Designing a minibinder against an Actinosynnema anti-sigma-factor antagonist

The binder covers a mostly helical surface on its target, an anti-sigma-factor antagonist from Actinosynnema. Leucines, alanines and a phenylalanine make much of this surface nonpolar, with charged side chains and a strand alongside. All structures and binding outcomes here are computed, not measured.

Target sequence: MSDSVELSATTSQPDSVLVRVVGELDIATAPTFRDYARDRLPPSGGRMVLDLGGVGLLPASGINALLELRAACEARGARLELLAGCPVLRPLALTGLHRFFTITPLSSEAS

Starting binder, 71 residues in three helices: MSEEEWERYAERLIPEEASEEYLELVEDVRRLIRREMEENSDPRYRRFFSRALEHSKETQALIREVIERRQ

Co-folded model of the target and the binder:
């Protein structure tokens, strides 16, 4: 029985993509999330926003998927931004890897 | 929250929330990063992941230190 994750994407203007993630980003779901987002990378100069407000669990595999996306965006010349609540903020901070991301905390969930 | 405020939040978090669970998380992430560097020969990706190892190593050391002081 695998965990589930729900993924959706919205394109606004030619260079901006919002990917919304709901569920858990564990070993069973992180590859699906990574591939989904990689298939939708914006062009050079564009921006990808990951809405992680619905993410309830971010273990090592989920963190690695985010790092892979960050590296892919850098190689493409695109920006990656995260919208994150506490279930994402804490593990990123406690691994020291938050420094690799532009993060907008979702303040109602950061407390 | 500004970048500076976010960094201060992160720096305060370790003394308060360090645990064996988070030490294990850091170790697991570092293992995955090493695997990425071994499997990818692109210098840009290797430099990126090398930086990730460096920053996570600093955090790993701080978490260990905090846990050891408690025990």
């Amino acid at each position: 029985m695998s965990d589930s994750v729900e993924l959706s994407a919205t394109t606004s203007q030619p260079d901006s993509v919002l990917v919304r993630v709901v569920g858990e980003l564990d070993i069973a779901t992180a590859p699906t999330f990574r591939d989904y987002a990689r298939d939708r990378l914006p062009p050079s100069g564009g921006r990808m926003v990951l809405d992680l407000g619905g993410v309830g669990l971010l273990p090592a595999s989920g963190i690695n998927a985010l790092l892979e996306l960050r590296a892919a965006c850098e190689a493409r010349g695109a920006r990656l931004e995260l919208l994150a609540g506490c279930p994402v903020l804490r593990p990123l901070a406690l691994t020291g890897l938050h420094r690799f991301f532009t993060i907008t905390p979702l303040s109602s969930e950061a407390s | 929250m500004s970048e500076e405020e976010w960094e201060r939040y992160a720096e305060r978090l370790i003394p308060e929330e360090a645990s064996e669970e988070y030490l294990e998380l850091v170790e697991d992430v570092r293992r995955l990063i090493r695997r990425e560097m071994e499997e990818n020969s692109d210098p840009r990706y290797r430099r990126f992941f090398s930086r990730a190892l460096e920053h996570s190593k600093e955090t790993q050391a701080l978490i260990r230190e905090v846990i050891e002081r408690r025990q």

Each variant is built on the best design so far, called the reference, and compared with it. Replacements are always in the binder.

1. L13M replaces a first-helix leucine that rests against target Arg90 and Leu94. The variant is predicted to bind about as tightly as the reference. Methionine keeps both contacts and reaches target Ala93, but its flexibility may offset that gain. Leucine stays.

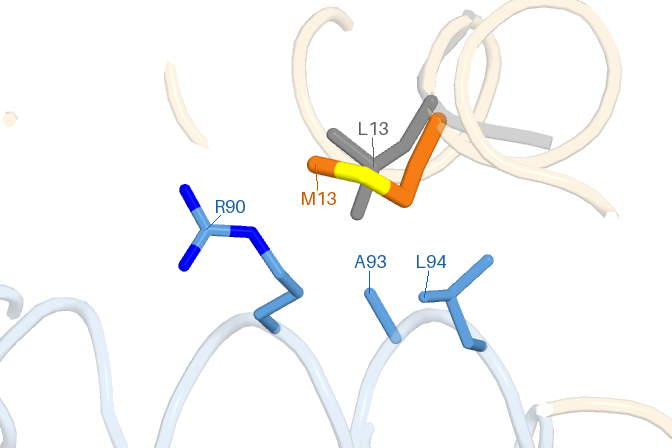
L13M, with the old side chain in gray, the new one in orange, and target Arg90, Ala93 and Leu94 in blue. These views use one predicted model apiece and draw its polar contacts as dashes; some don't hold up in repeat predictions, and the text doesn't count them.

2. Y22W enlarges a second-helix ring that lies against target Leu94. The prediction is no gain, no loss. Tryptophan adds target Arg90 and Pro91 to its contacts, apparently without net benefit, and is not kept.

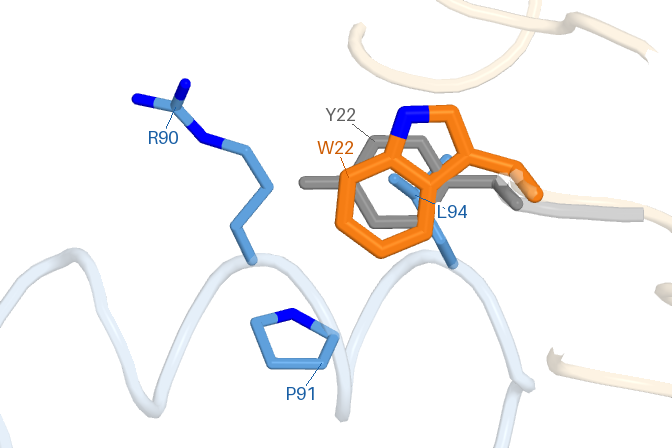
Y22W beside target Arg90, Pro91 and Leu94.

3. Y22F removes the hydroxyl from that same tyrosine. Versus the reference, Y22F is predicted to bind equally well. Phenylalanine still meets target Leu94, suggesting that any of the three aromatic rings suffices. Tyrosine stays.

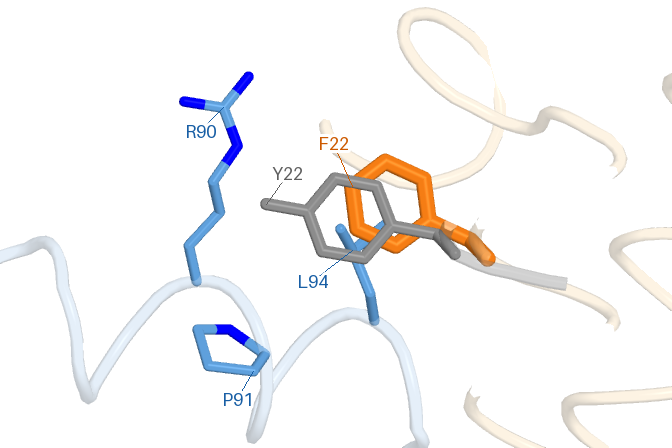
Y22F beside target Arg90, Pro91 and Leu94.

4. A10F puts a ring in place of a first-helix alanine touching target His98. The variant is expected to bind about as tightly as the reference. Phenylalanine contacts target Ala93 as well as His98, so there seems to be room for bulk but little reward. Alanine stays.

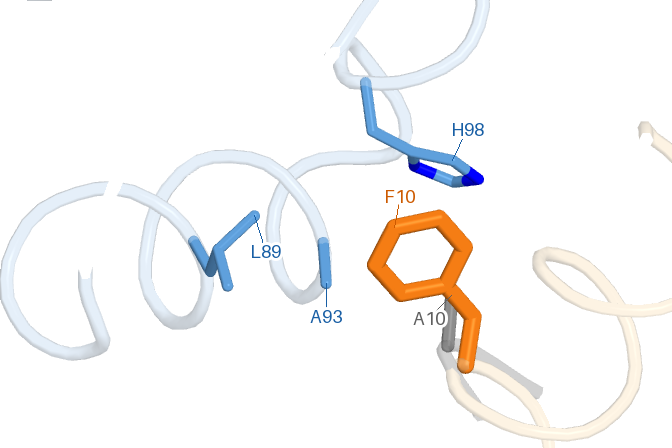
A10F near target Leu89, Ala93 and His98.

5. E7D shortens a first-helix glutamate that only grazes target Arg99. The variant is a keeper, predicted to bind better, and becomes the reference. Aspartate forms a salt bridge with Arg99, probably because the shorter chain positions its charge better. Elsewhere, binder Met1 gains a backbone-to-backbone hydrogen bond with target Ile103 and binder Tyr9 meets target Ala93, while binder Ala10 leaves target His98.

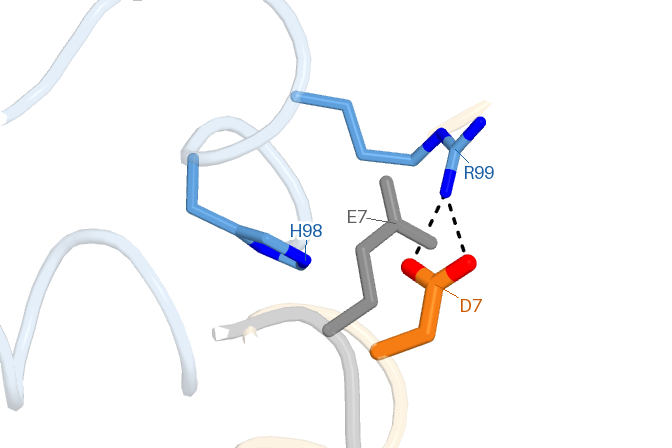
E7D beside target His98 and Arg99.

6. E3P+V26T replaces a first-helix glutamate with no lasting target contact and a second-helix valine resting on target Thr95. Versus the reference, the pair is predicted to bind better, and both replacements are carried forward. Proline makes no stable contact either, and threonine only brushes target Leu94 and Thr95, so contacts do not explain the gain. Proline might steady the start of its helix, but neither replacement is tested alone.

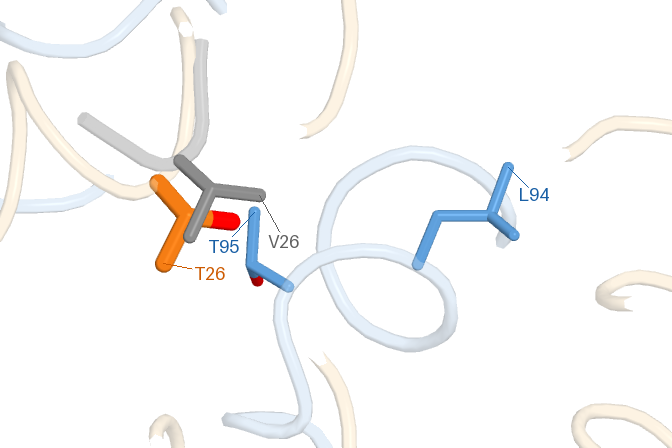
V26T beside target Leu94 and Thr95.

7. L32R+E58D changes a second-helix leucine against target Ala60 and Asn64, and a third-helix glutamate salt-bridged to target Arg99. The variant is predicted to bind far less tightly than the reference. Arginine keeps the leucine's partners and adds target Ser61, while aspartate loses the bridge. Either the lost charge pair or the cost of confining arginine could be responsible.

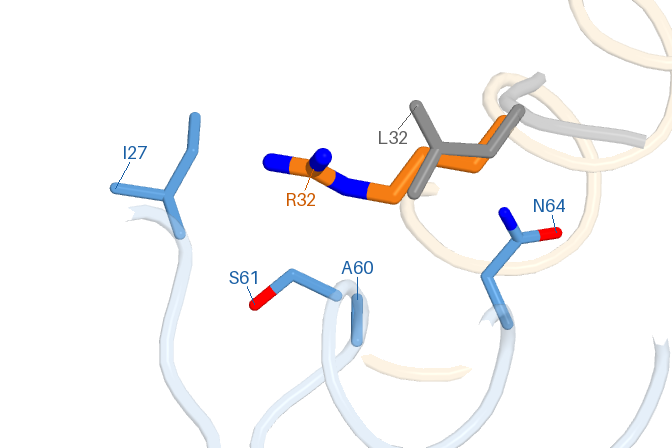
L32R among target Ile27, Ala60, Ser61 and Asn64.

8. H55P replaces a third-helix histidine lying against target Phe100. The variant is dropped, with far worse predicted binding. It cannot be placed reliably on the target, so its contacts are unknown. Proline lacks the backbone hydrogen that a mid-helix position needs, and probably distorts the helix.

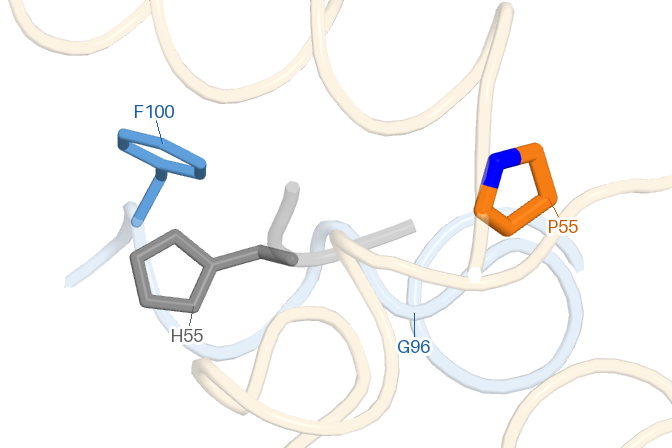
H55P laid onto the earlier design's pose, with target Gly96 and Phe100.

9. F49Y adds a hydroxyl to a third-helix ring seated against target Leu67, Glu68 and Ala71. Versus the reference, F49Y is predicted to bind worse. Tyrosine only skims those residues, suggesting that the hydroxyl keeps the ring from settling closely.

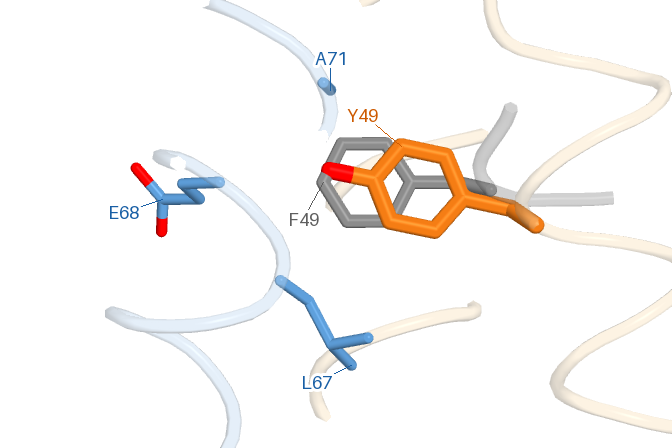
F49Y beside target Leu67, Glu68 and Ala71.

10. F48H changes the neighboring phenylalanine, which contacts target Leu67, Arg70, Ala71 and Phe100. The variant is predicted to bind far less tightly than the reference. Histidine hydrogen-bonds to target Arg70 and the Leu67 backbone, but these bonds apparently cannot replace a larger nonpolar ring. Binder His55 also loses target Phe100, and binder Arg51 comes near the like charge of target Arg70.

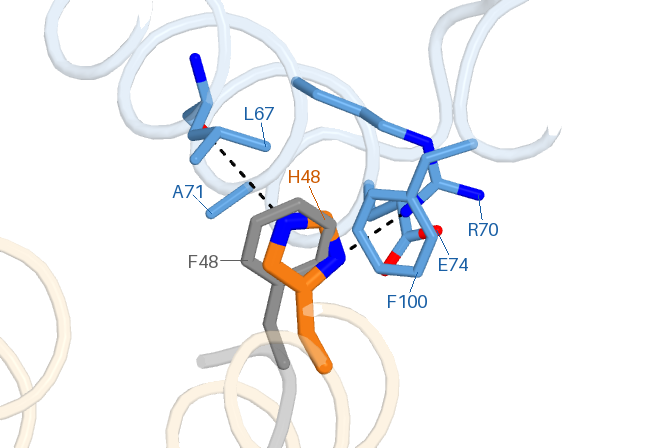
F48H among target Leu67, Arg70, Ala71, Glu74 and Phe100.

11. I33Q+R44P replaces a second-helix isoleucine against target Leu67 and a third-helix arginine that touches target Ala75 and hydrogen-bonds to its backbone. The variant is dropped, as it is expected to bind worse. Glutamine still meets Leu67 but is polar, proline loses Ala75, and binder Asp7 loses a hydrogen bond to target His98. Any of these may outweigh a new bond from binder Glu36 to target Asn64.

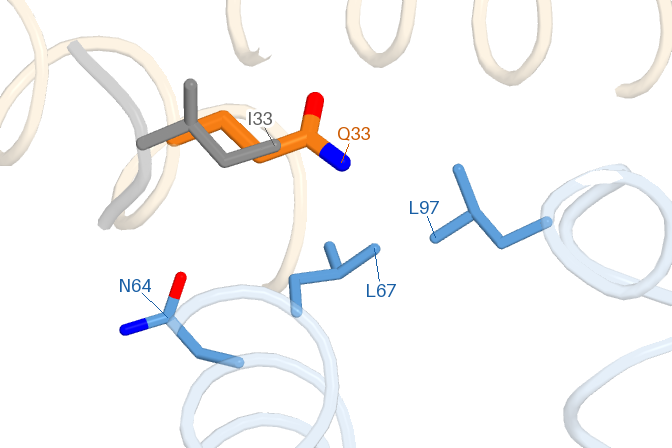
I33Q near target Asn64, Leu67 and Leu97.

12. Y45R replaces a third-helix tyrosine that covers target Ala71. Versus the reference, Y45R is predicted to bind far worse. Arginine makes only glancing contact with target Glu68, despite their opposite charges. A flat ring probably covers the alanine better than a flexible, charged chain can.

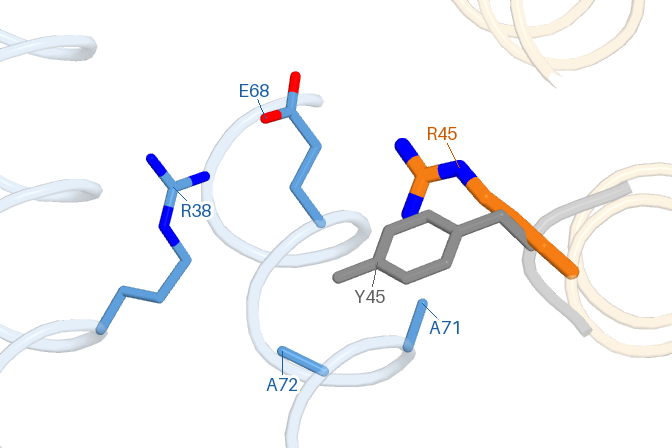
Y45R near target Arg38, Glu68, Ala71 and Ala72.

13. H55S puts a small polar residue in place of the histidine against target Phe100. The variant is predicted to bind more tightly than the reference and takes its place. Serine retains the Phe100 contact and hydrogen-bonds to target Arg99 and the backbone of target Gly96. Its short side chain likely brings a hydroxyl to these partners without disrupting the helix as proline would.

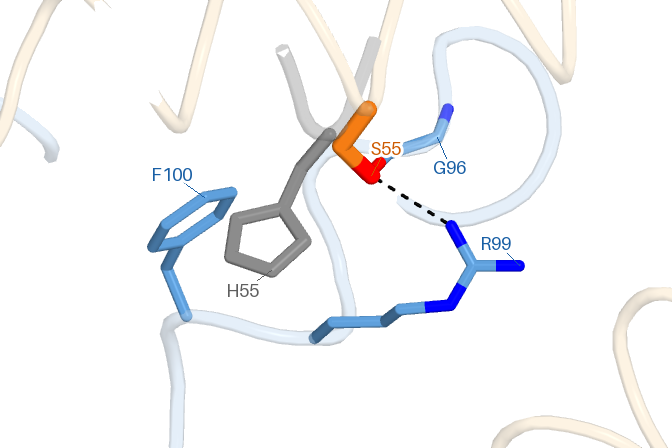
H55S beside target Gly96, Arg99 and Phe100.

14. Y45R is now made in the new reference, where the tyrosine spans target Ala71, Ala72 and Ala75. The variant is dropped, with far worse computed binding. Arginine merely brushes target Glu68 and Ala71, and binder Trp6 loses its hydrogen bond to the backbone of target Phe101. The alanine patch again appears to prefer the ring.

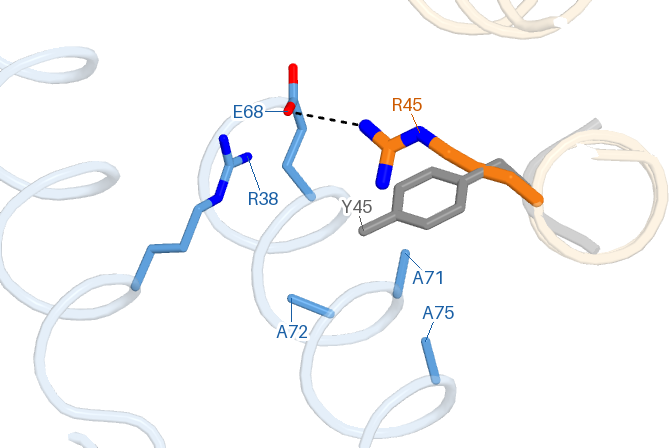
Y45R near target Arg38, Glu68, Ala71, Ala72 and Ala75.

15. K57L replaces a third-helix lysine that has no persistent target contact. Versus the reference, K57L is predicted to bind far worse. Leucine also stays clear of the target. Binder Trp6 loses its bond to target Phe101 and binder Thr26 settles against target Thr95, but these distant changes do not readily explain so large a loss.

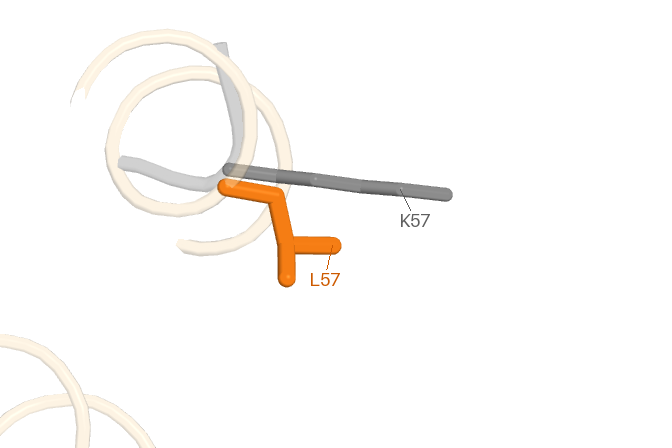
K57L, with no target residue close enough to be drawn.

16. E17F replaces a first-helix glutamate that salt-bridges to target Arg90 and touches target Leu94. The variant is predicted to bind less tightly than the reference. Phenylalanine lies against Arg90 but cannot form the bridge. New contacts from binder Ala10, Ile14 and Tyr22 apparently fail to compensate.

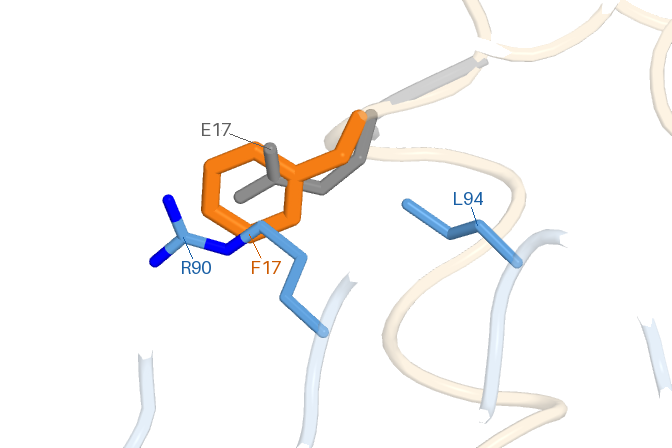
E17F beside target Arg90 and Leu94.

17. F49Y is made in the current reference, where the phenylalanine contacts target Leu67 and Glu68. The variant is dropped, being predicted to bind worse. Both contacts become marginal, again suggesting that the hydroxyl fits poorly.

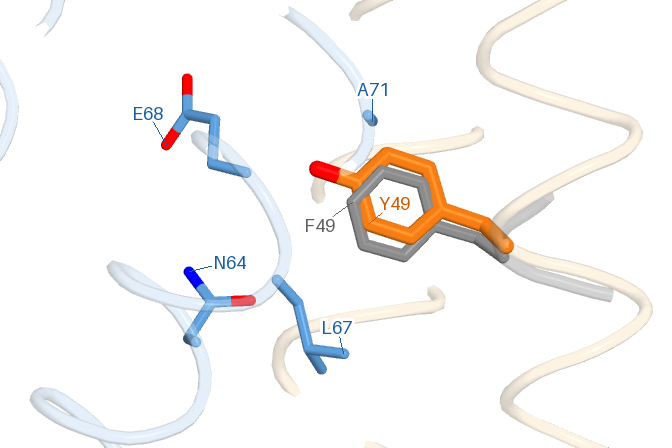
F49Y near target Asn64, Leu67, Glu68 and Ala71.

18. E17W puts tryptophan in place of the glutamate that meets target Arg90 and Leu94. Versus the reference, E17W is expected to bind worse. Tryptophan touches both residues, but the salt bridge is gone and binder Leu13 loses target Leu94. The missing charge pair is the likeliest cause shared by the two aromatic replacements.

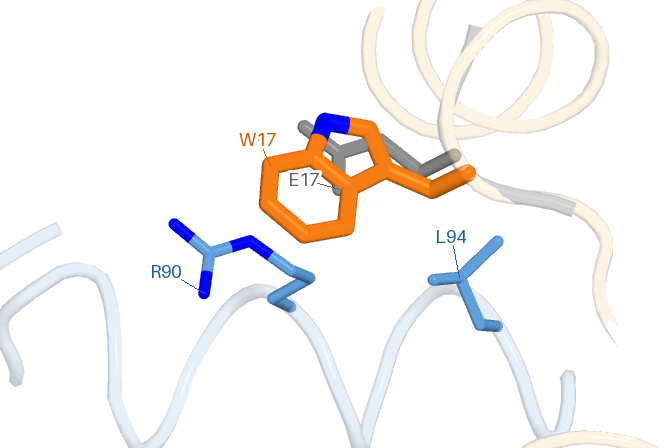
E17W beside target Arg90 and Leu94.

19. R35K+S56L changes a second-helix arginine without stable target contact and a third-helix serine that lightly touches target Thr95, Gly96 and Leu97. The variant is predicted to bind less tightly than the reference. Lysine finds no partner, while leucine rests against Leu97. Binder Thr26 gains target Thr95, but binder Trp6 loses its bond to target Phe101 and binder Ile63 leaves target Leu94. The added bulk may shift the interface, though the two replacements cannot be separated.

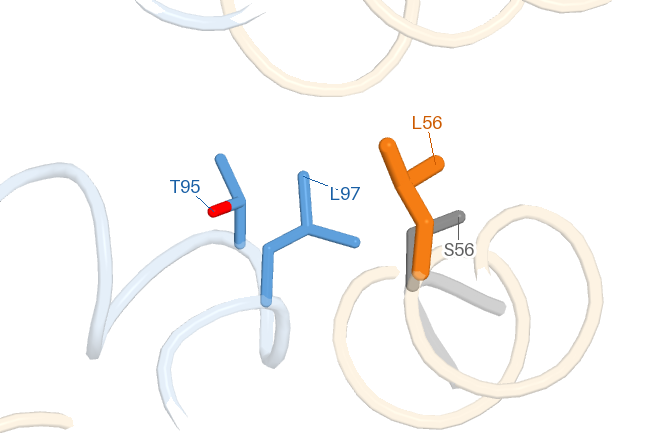
S56L beside target Thr95 and Leu97.

The best design is variant 13, which carries E3P+E7D+V26T+H55S. It is predicted to bind far better than the starting binder, and its interface is modelled with confidence.

Final sequence: MSPEEWDRYAERLIPEEASEEYLELTEDVRRLIRREMEENSDPRYRRFFSRALESSKETQALIREVIERRQ

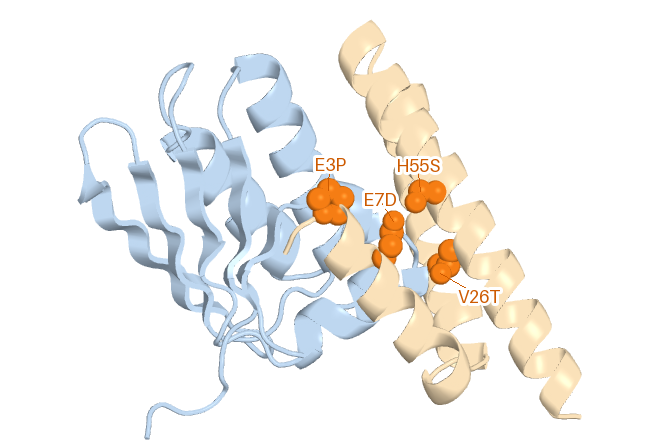
The final complex, with the target in pale blue, the binder in pale orange and side chains that differ from the start as orange spheres.

The predictions favor a nonpolar center with well-placed polar groups around it. Binder Tyr45 covers target Ala71, Ala72 and Ala75, while binder Phe48 and Phe49 share target Leu67, with Phe48 also reaching target Phe100. All three positions favor their original rings over the alternatives tried. Binder Trp6, Leu25 and Val29 supply further nonpolar contact, although they are never varied.

Among polar groups, the predictions favor binder Asp7 paired with target Arg99, binder Glu17 paired with target Arg90, and a small hydrogen-bonding serine at binder position 55. Binder Pro3 and Thr26 are supported only as a pair, and the extra contacts tried at binder positions 10, 13 and 22 bring no predicted gain.

The predictions argue against making the binder's three central aromatics more polar, trading its Glu17 salt bridge for a ring, and placing proline in the middle of its third helix. They also favor keeping binder Lys57 over leucine, even though it makes no lasting contact with the target.